A phenylalanine sits in a helix just after a proline, its ring one of several nonpolar side chains on a surface that also carries lysines and arginines. That surface belongs to the target, a polyketide cyclase from Caulobacter, and its partner here is a 66-residue minibinder.

Target sequence: MIFETEIDIAAPPIKVWRALTDFAAYPKWHPFRTVKGELALGQKVKMLVKATPDRRRKDSGRITQLVPGEAITFTTGNPMLKHTECYTLTPSRRGVLVRHRTEMTGPAEFLFRFAKPFVANMRMASEVTDKALDRYLTTNAPPLSGARKRPRTRI

Starting binder sequence: EEEEEEEEEEEEKKLNRIYRFLHLVSKAIALIDAIATGGDSEELLKEFLESLKEYLKYEKEIEKKQ

Here is the predicted structure of the unmutated complex.
Amino acid sequence: MIFETEIDIAAPPIKVWRALTDFAAYPKWHPFRTVKGELALGQKVKMLVKATPDRRRKDSGRITQLVPGEAITFTTGNPMLKHTECYTLTPSRRGVLVRHRTEMTGPAEFLFRFAKPFVANMRMASEVTDKALDRYLTTNAPPLSGARKRPRTRI
Amino acid sequence: EEEEEEEEEEEEKKLNRIYRFLHLVSKAIALIDAIATGGDSEELLKEFLESLKEYLKYEKEIEKKQ
């Protein structure tokens, strides 16, 4: 399955990028996952699910795309069931448009036939994550009192 | 104000449903990885089947409370 969600976050681009890449801060905002590891292309990272800790679980993945300030992609699993999450940042009038692309592909997808709302559940998880990121960046930050942001030169 | 509280409660219920689902997905990935690498998969299979049973019970309960 492949789908994309998006959210327009009224925050400075550097803060949005930092929230996505400061893995130590993930427990503060990400509803489902923590990430441990270094921020580097090809880096192996631990991506743990928060809801029910399982000491026997090995949730390892890799950063398979890293374009500073623009994109980060996490890939977990194996060729039989591959899970990819890609965040892409595009400047918007009010801040940053975050596109969150989710791919879960492979022959082993059939294992989830018994969970009929599989696609709906995965999409809902992405939407909740996007909203949590937005709340993290806009609720506890001081208002952008200037509503003035430096235009990024690349735009 | 009351609408915001109701939305938060509904979102919390969605969150719990998603947590259970993601736990099942994570167990499946671990099992598939062990099989693909020729590792010991017996315990991971038991864990996946247990997680699947718990997930199916939860989904049936949600459907009944609809």

Every structure and effect described here comes from computational prediction, and none is measured. Each design is compared with the reference, the best binder so far. The first reference is the starting sequence, which has no reliably modelled placement on the target.

## Position 43

The binder bearing E to K at position 43 is predicted to engage the target about as tightly as the reference does. The edit reverses a charge on the binder's second helix, but neither version settles into a dependable pose, so there are no contacts to compare. E43 stays.

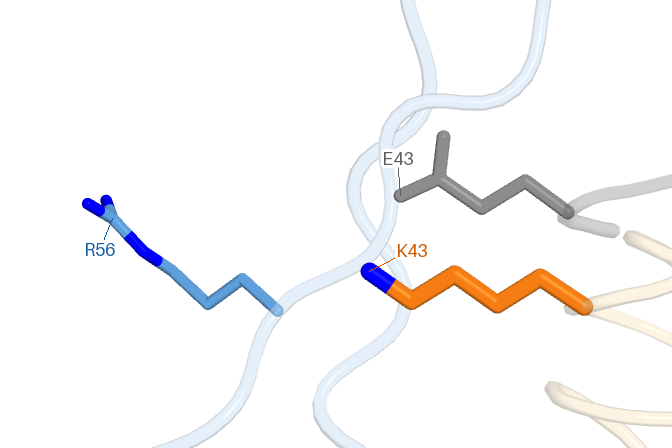
E to K at binder position 43 is shown with the target's R56, the old side chain in gray, the new one in orange and target residues in blue. The close-ups each come from a single predicted structure, whose polar contacts are dashed; the description keeps to bonds found in a majority of the models.

## Position 21

The predicted effect of F to L at position 21 is neutral. A smaller nonpolar side chain on the first helix leaves the binder's placement as uncertain as before, and the edit is dropped.

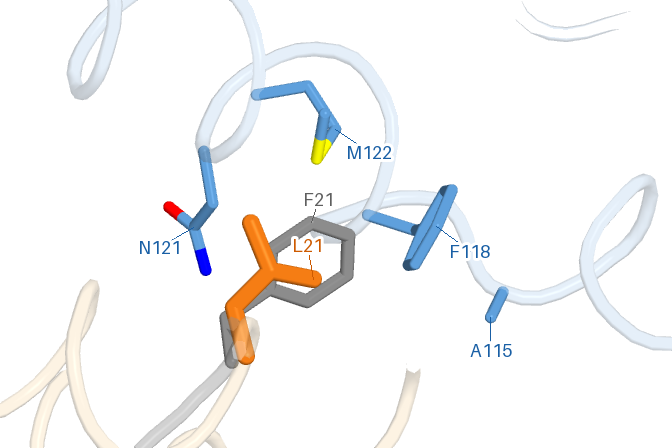
F to L at binder position 21 is shown with the target's A115, F118, N121 and M122.

## Position 55

With Y to F at position 55, computed affinity is higher. A well-defined pose appears, in which this second-helix ring rests against the target's P117 and N121. The edit removes only a hydroxyl, which suggests that a plain ring suits the surface around the proline, where a polar group could lose its water without finding a partner. This design becomes the reference.

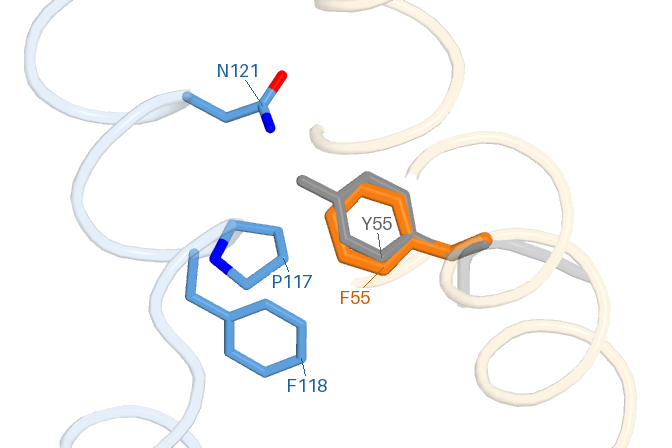
Y to F at binder position 55 is shown with the target's P117, F118 and N121, the old binder laid onto the new pose.

## Position 22

For L to F at position 22, predicted binding holds steady. The leucine, on the first helix, touches the target's F32 and V49, while the phenylalanine keeps F32 and exchanges V49 for A125. The binder's Y19 gains packing against the target's K50 and T52 but loses a hydrogen bond to the backbone of P31, and the binder's K14 approaches the target's like-charged K131. Gains and losses appear to cancel, and L22 stays.

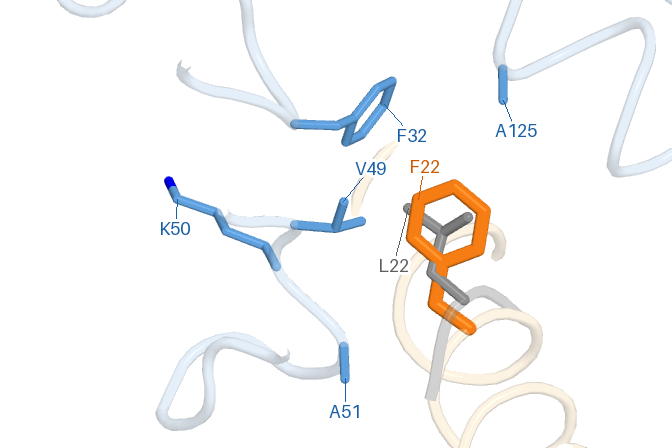
L to F at binder position 22 is shown with the target's F32, V49, K50, A51 and A125.

## Positions 11, 18 and 59

The binder bearing E to D at position 11, I to M at position 18 and E to R at position 59 is predicted to engage the target far less tightly than the reference. No dependable pose survives.

In the reference, E11 forms a salt bridge with the target's R135, and I18 nestles among the target's F32, M124, A125 and V128. On the second helix, E59 lies against the target's P117 and hydrogen-bonds to N121. A shorter acid, a more flexible nonpolar chain and a reversed charge could each disturb these contacts, but their effects cannot be separated. All three edits are discarded.

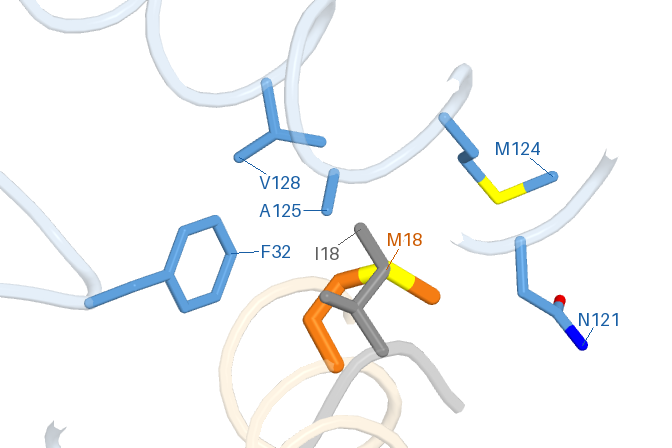
I to M at binder position 18 is shown with the target's F32, N121, M124, A125 and V128.

## Positions 21, 26 and 31

The combined effect of F to S at position 21, S to D at position 26 and L to F at position 31 is a large improvement in predicted binding. The pose shifts, and all three first-helix positions change their contacts.

F21 lies against the target's F118, N121 and M122, whereas the small serine keeps F118 and hydrogen-bonds to N121. Positions 26 and 31, previously without lasting contacts, both join the interface. D26 meets the target's A51 and forms a salt bridge with R57, while F31 covers the target's L111. Elsewhere, the binder's R17 gains a hydrogen bond to N121, though its Y19 and D33 each lose one.

An acid beside an arginine and a ring beside a leucine are both sensible matches, but no single edit can claim the gain. All three enter the reference.

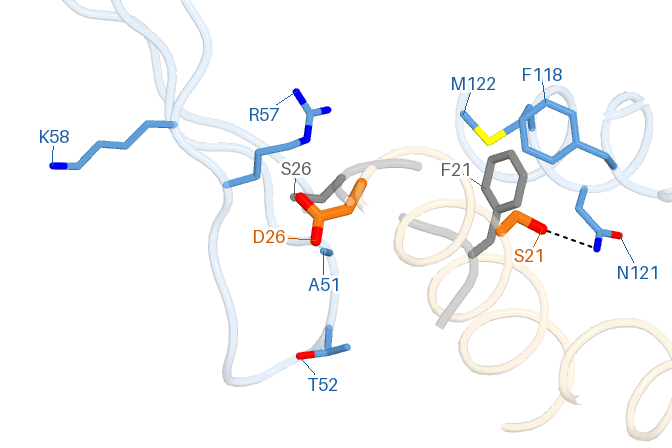
F to S at binder position 21 and S to D at position 26 are shown with the target's A51, T52, R57, K58, F118, N121 and M122.

## Position 24

With L to I at position 24, computed affinity is lower. The leucine leans on the target's F112. The isoleucine touches both F112 and F118, and the binder's I32 also reaches the target's L111, so the contacts do not explain the decline. Branching close to the backbone may suit this helical position less well. L24 stays.

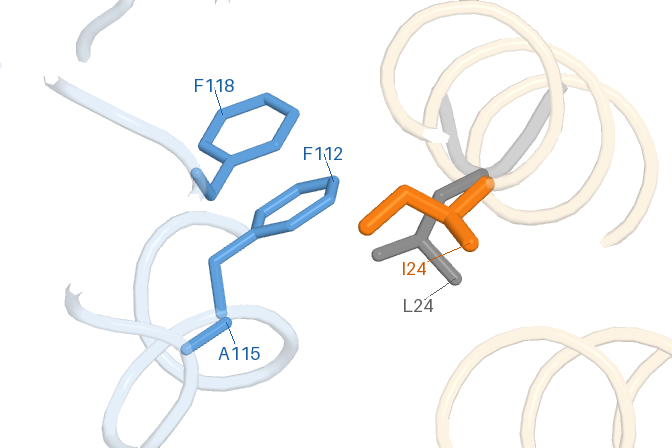
L to I at binder position 24 is shown with the target's F112, A115 and F118.

## Positions 25 and 56

For V to L at position 25 together with L to N at position 56, predicted binding improves. L25 keeps the valine's contacts with the target's M104 and F118 and gives up F112. On the second helix, L56 only grazes the target's F114 and A115, while N56 hydrogen-bonds to the backbone of F114. The binder's H23 also gains a backbone-to-backbone hydrogen bond with the target's A51, and its Y19 and I32 add packing against the target's K50 and L111, respectively.

An amide that pairs with a loop backbone plausibly offers more than a leucine that scarcely reaches it, although neither edit is tested alone. Both are carried into the reference.

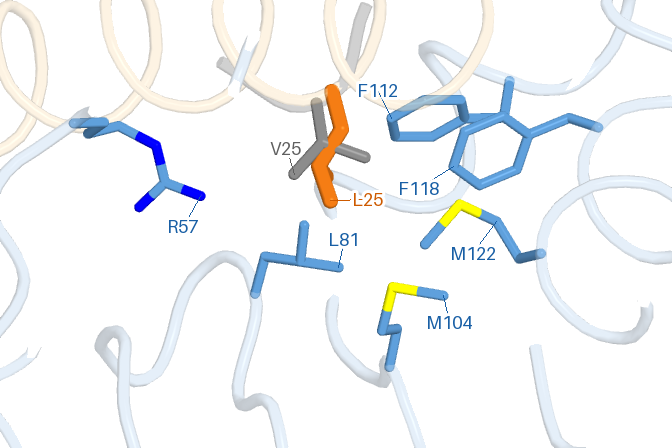
V to L at binder position 25 is shown with the target's R57, L81, M104, F112, F118 and M122.

## Positions 23 and 59

The binder bearing H to V at position 23 and E to L at position 59 is predicted to engage the target less tightly than the reference. V23 loses the backbone hydrogen bond to the target's A51 and merely brushes A51, T52 and R55. L59 still lies on the target's P117 but cannot hydrogen-bond to N121. These losses may contribute, as may valine's weaker preference for helices. Neither edit is kept.

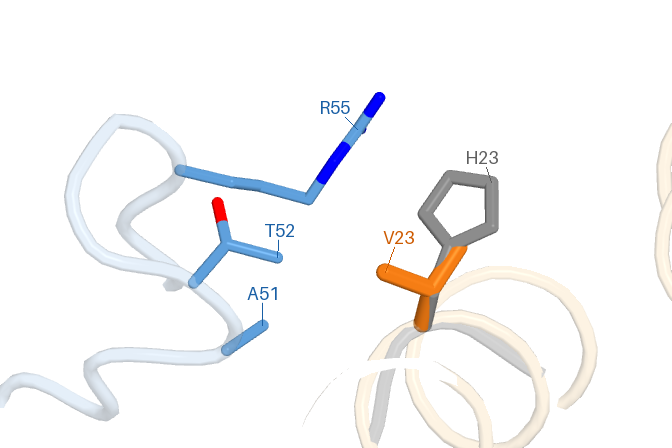
H to V at binder position 23 is shown with the target's A51, T52 and R55.

## Positions 17, 32 and 59

The predicted net effect of R to S at position 17, I to A at position 32 and E to M at position 59 is neutral. S17 gives up the arginine's hydrogen bond to the target's N121 and its packing on M124. A32 makes only glancing contacts where isoleucine fits among the target's M80, L81, A108 and L111. M59 keeps P117 but loses the bond to N121.

The binder's I35 and A36 gain contacts with the target's M80 and N78, perhaps compensating. The backbone bond from the binder's H23 disappears too, so losing it and the bond from position 59 seems insufficient to explain the previous decline. The reference is unchanged.

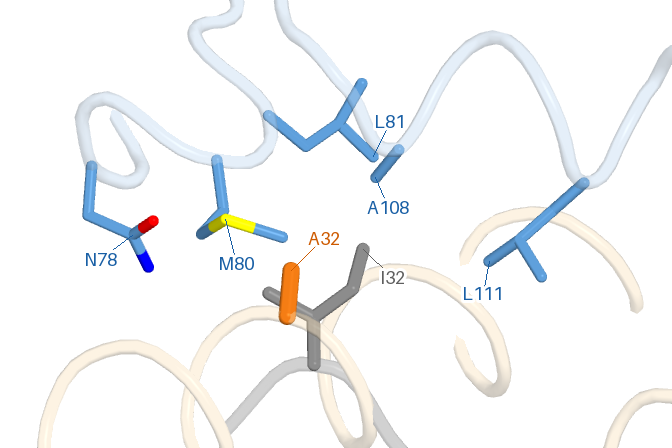
I to A at binder position 32 is shown with the target's N78, M80, L81, A108 and L111.

## Positions 4 and 29

With E to S at position 4 and I to L at position 29, computed affinity is similar. Neither residue at position 4 makes lasting contact. I29 rests against the target's R57, whereas L29 only skims R57 and L81. The binder's D26 gains packing on R57, which may cover the loss. The edits are set aside.

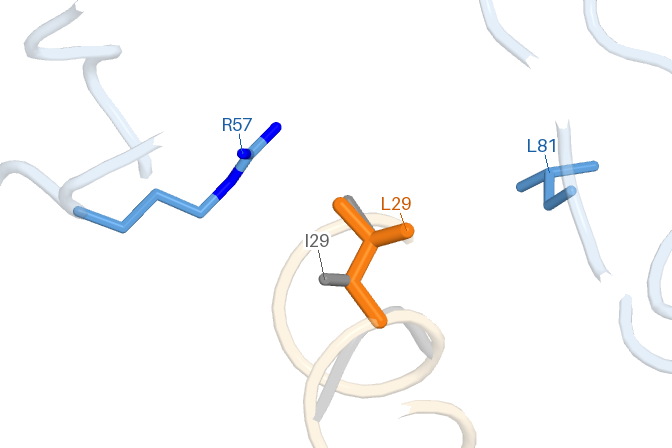
I to L at binder position 29 is shown with the target's R57 and L81.

## Position 32

For I to A at position 32 alone, predicted binding holds steady. Close packing against the target's M80, L81, A108 and L111 again dwindles to light contact. The binder's H23 loses its backbone bond, but its D33 hydrogen-bonds to the target's N78 and its I35 meets M80. Neighbors seem able to make up for a smaller side chain here. The reference retains I32.

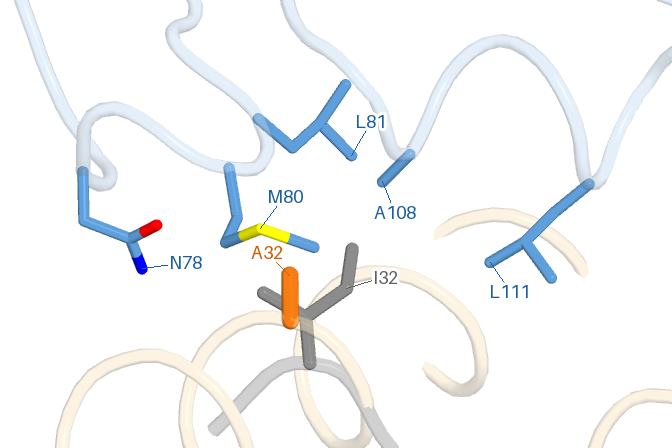
I to A at binder position 32 is shown with the target's N78, M80, L81, A108 and L111.

## Positions 26 and 36

The binder bearing D to S at position 26 and A to G at position 36 is predicted to engage the target about as tightly as the reference. D26 touches the target's A51 and forms salt bridges with R55 and R57, while S26 offers a hydrogen bond to R57. G36 loses a faint contact with the target's N78. A neutral polar partner apparently suffices for the arginine in this setting. Neither edit is adopted.

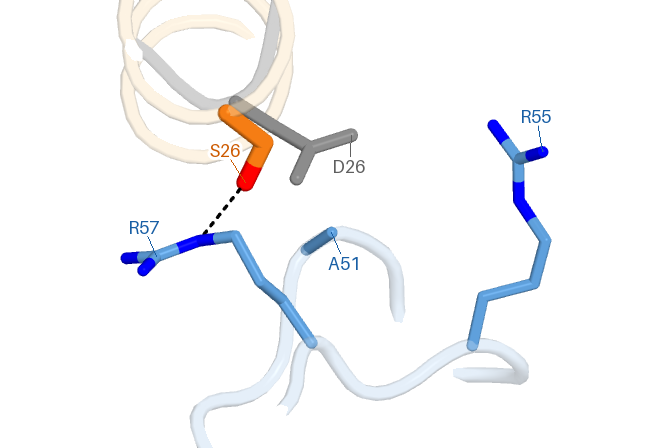
D to S at binder position 26 is shown with the target's A51, R55 and R57.

## Position 21 with alanine

The predicted effect of S to A at position 21 is neutral. Alanine loses the hydrogen bond to the target's N121 but keeps F118 and adds M122, while the binder's R17 gains a backbone hydrogen bond with N121. The hydroxyl thus looks dispensable, with either small residue fitting. S21 stays.

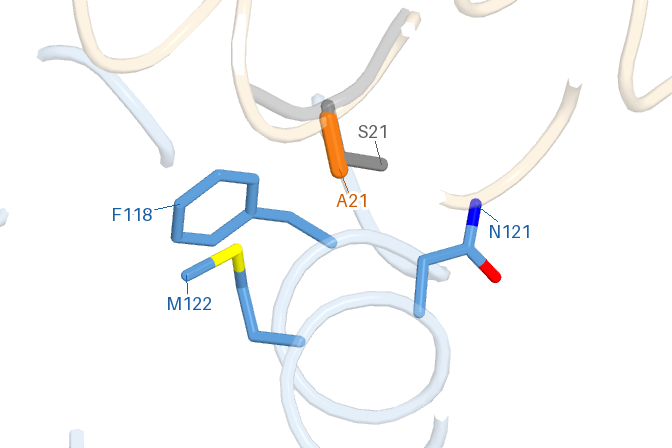
S to A at binder position 21 is shown with the target's F118, N121 and M122.

## Position 17

With R to Q at position 17, computed affinity is similar. Glutamine preserves the packing against the target's M124 and loses the hydrogen bond to N121. Neither that bond nor the positive charge appears essential. R17 stays.

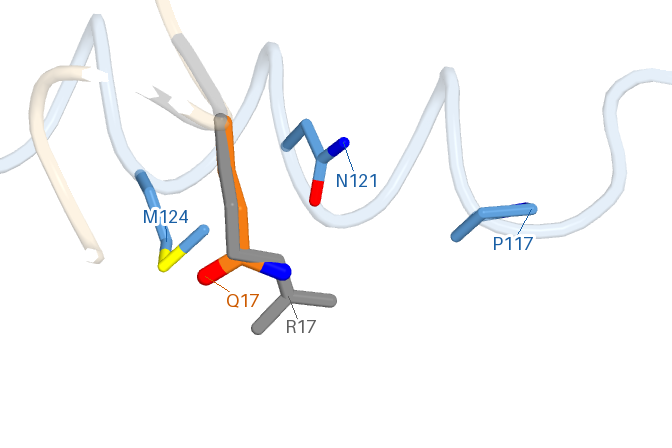
R to Q at binder position 17 is shown with the target's P117, N121 and M124.

## Positions 17, 26 and 59

For R to F at position 17, D to K at position 26 and E to L at position 59, predicted binding deteriorates sharply. The binder no longer has a reliable placement. The edits remove two side chains that hydrogen-bond to the target's N121 and put a positive charge where D26 pairs with the target's R55 and R57. Since serine is tolerated at position 26, repulsion is a likelier cause than the missing salt bridges, though the other edits may share responsibility. All three are discarded.

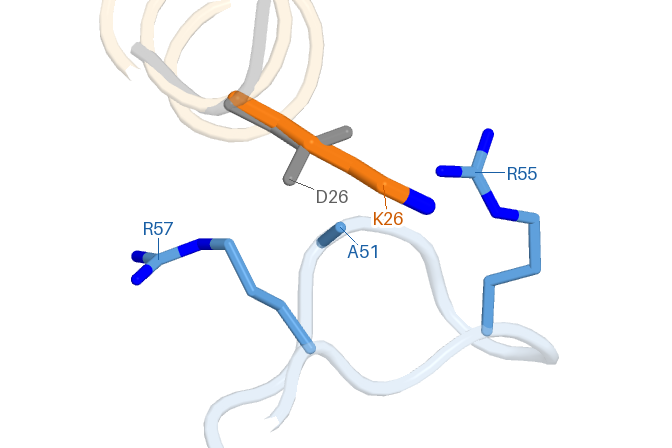
D to K at binder position 26 is shown with the target's A51, R55 and R57, the variant laid onto the earlier design's pose.

## Positions 4, 21 and 59

The binder bearing E to N at position 4, S to P at position 21 and E to M at position 59 is predicted to engage the target less tightly than the reference. Position 4 still has no lasting contact. P21 touches the target's F118, N121 and M122, and M59 touches P117 and N121, but both lose their hydrogen bonds to N121.

Each bond has been lost before without a net cost. Proline is a plausible cause, because it lacks the backbone hydrogen that sustains a helix, but it is not tested alone. The edits are dropped.

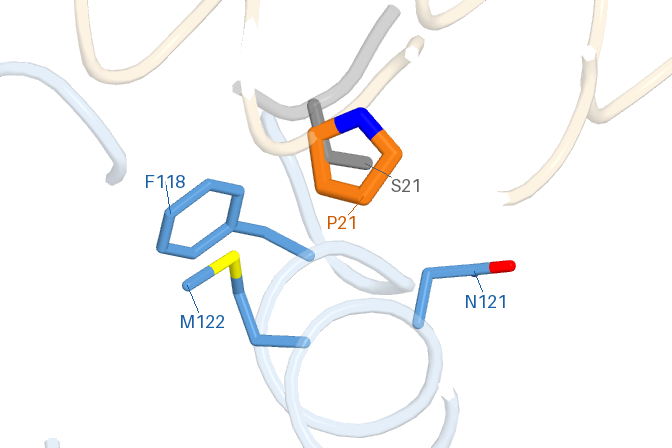
S to P at binder position 21 is shown with the target's F118, N121 and M122.

## What the target asks of a binder

The best design is the reference last updated at positions 25 and 56. It differs from the start by carrying S21, L25, D26, F31, F55 and N56, and has a confidently modelled interface and far better predicted binding.

Final binder sequence: EEEEEEEEEEEEKKLNRIYRSLHLLDKAIAFIDAIATGGDSEELLKEFLESLKEFNKYEKEIEKKQ

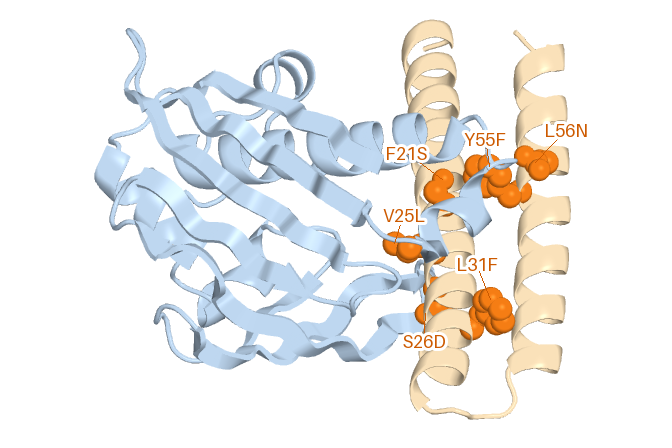
The whole final complex is shown with the target in pale blue, the binder in pale orange and the side chains that differ from the start as orange spheres.

The predictions favor nonpolar side chains across the middle of the site. The binder's I18 and L22 meet the target's F32, its L24 and A28 meet F112, and its F31 and F48 meet L111. The target's F118 is surrounded by the binder's S21, L25 and F55. Single edits support phenylalanine over tyrosine at position 55 and leucine over isoleucine at 24, and allow either serine or alanine at 21.

Around this core, the predictions favor aspartate or serine at position 26, facing the target's R57, and asparagine at 56, beside the backbone of the target's F114. The binder's H23 and E59 are worth retaining, though their hydrogen bonds can be lost without a net penalty. Positions 17 and 32 accept some smaller residues.

On the evidence of combined edits only, the predictions argue against lysine at position 26, proline at 21, valine at 23, and arginine or leucine at 59.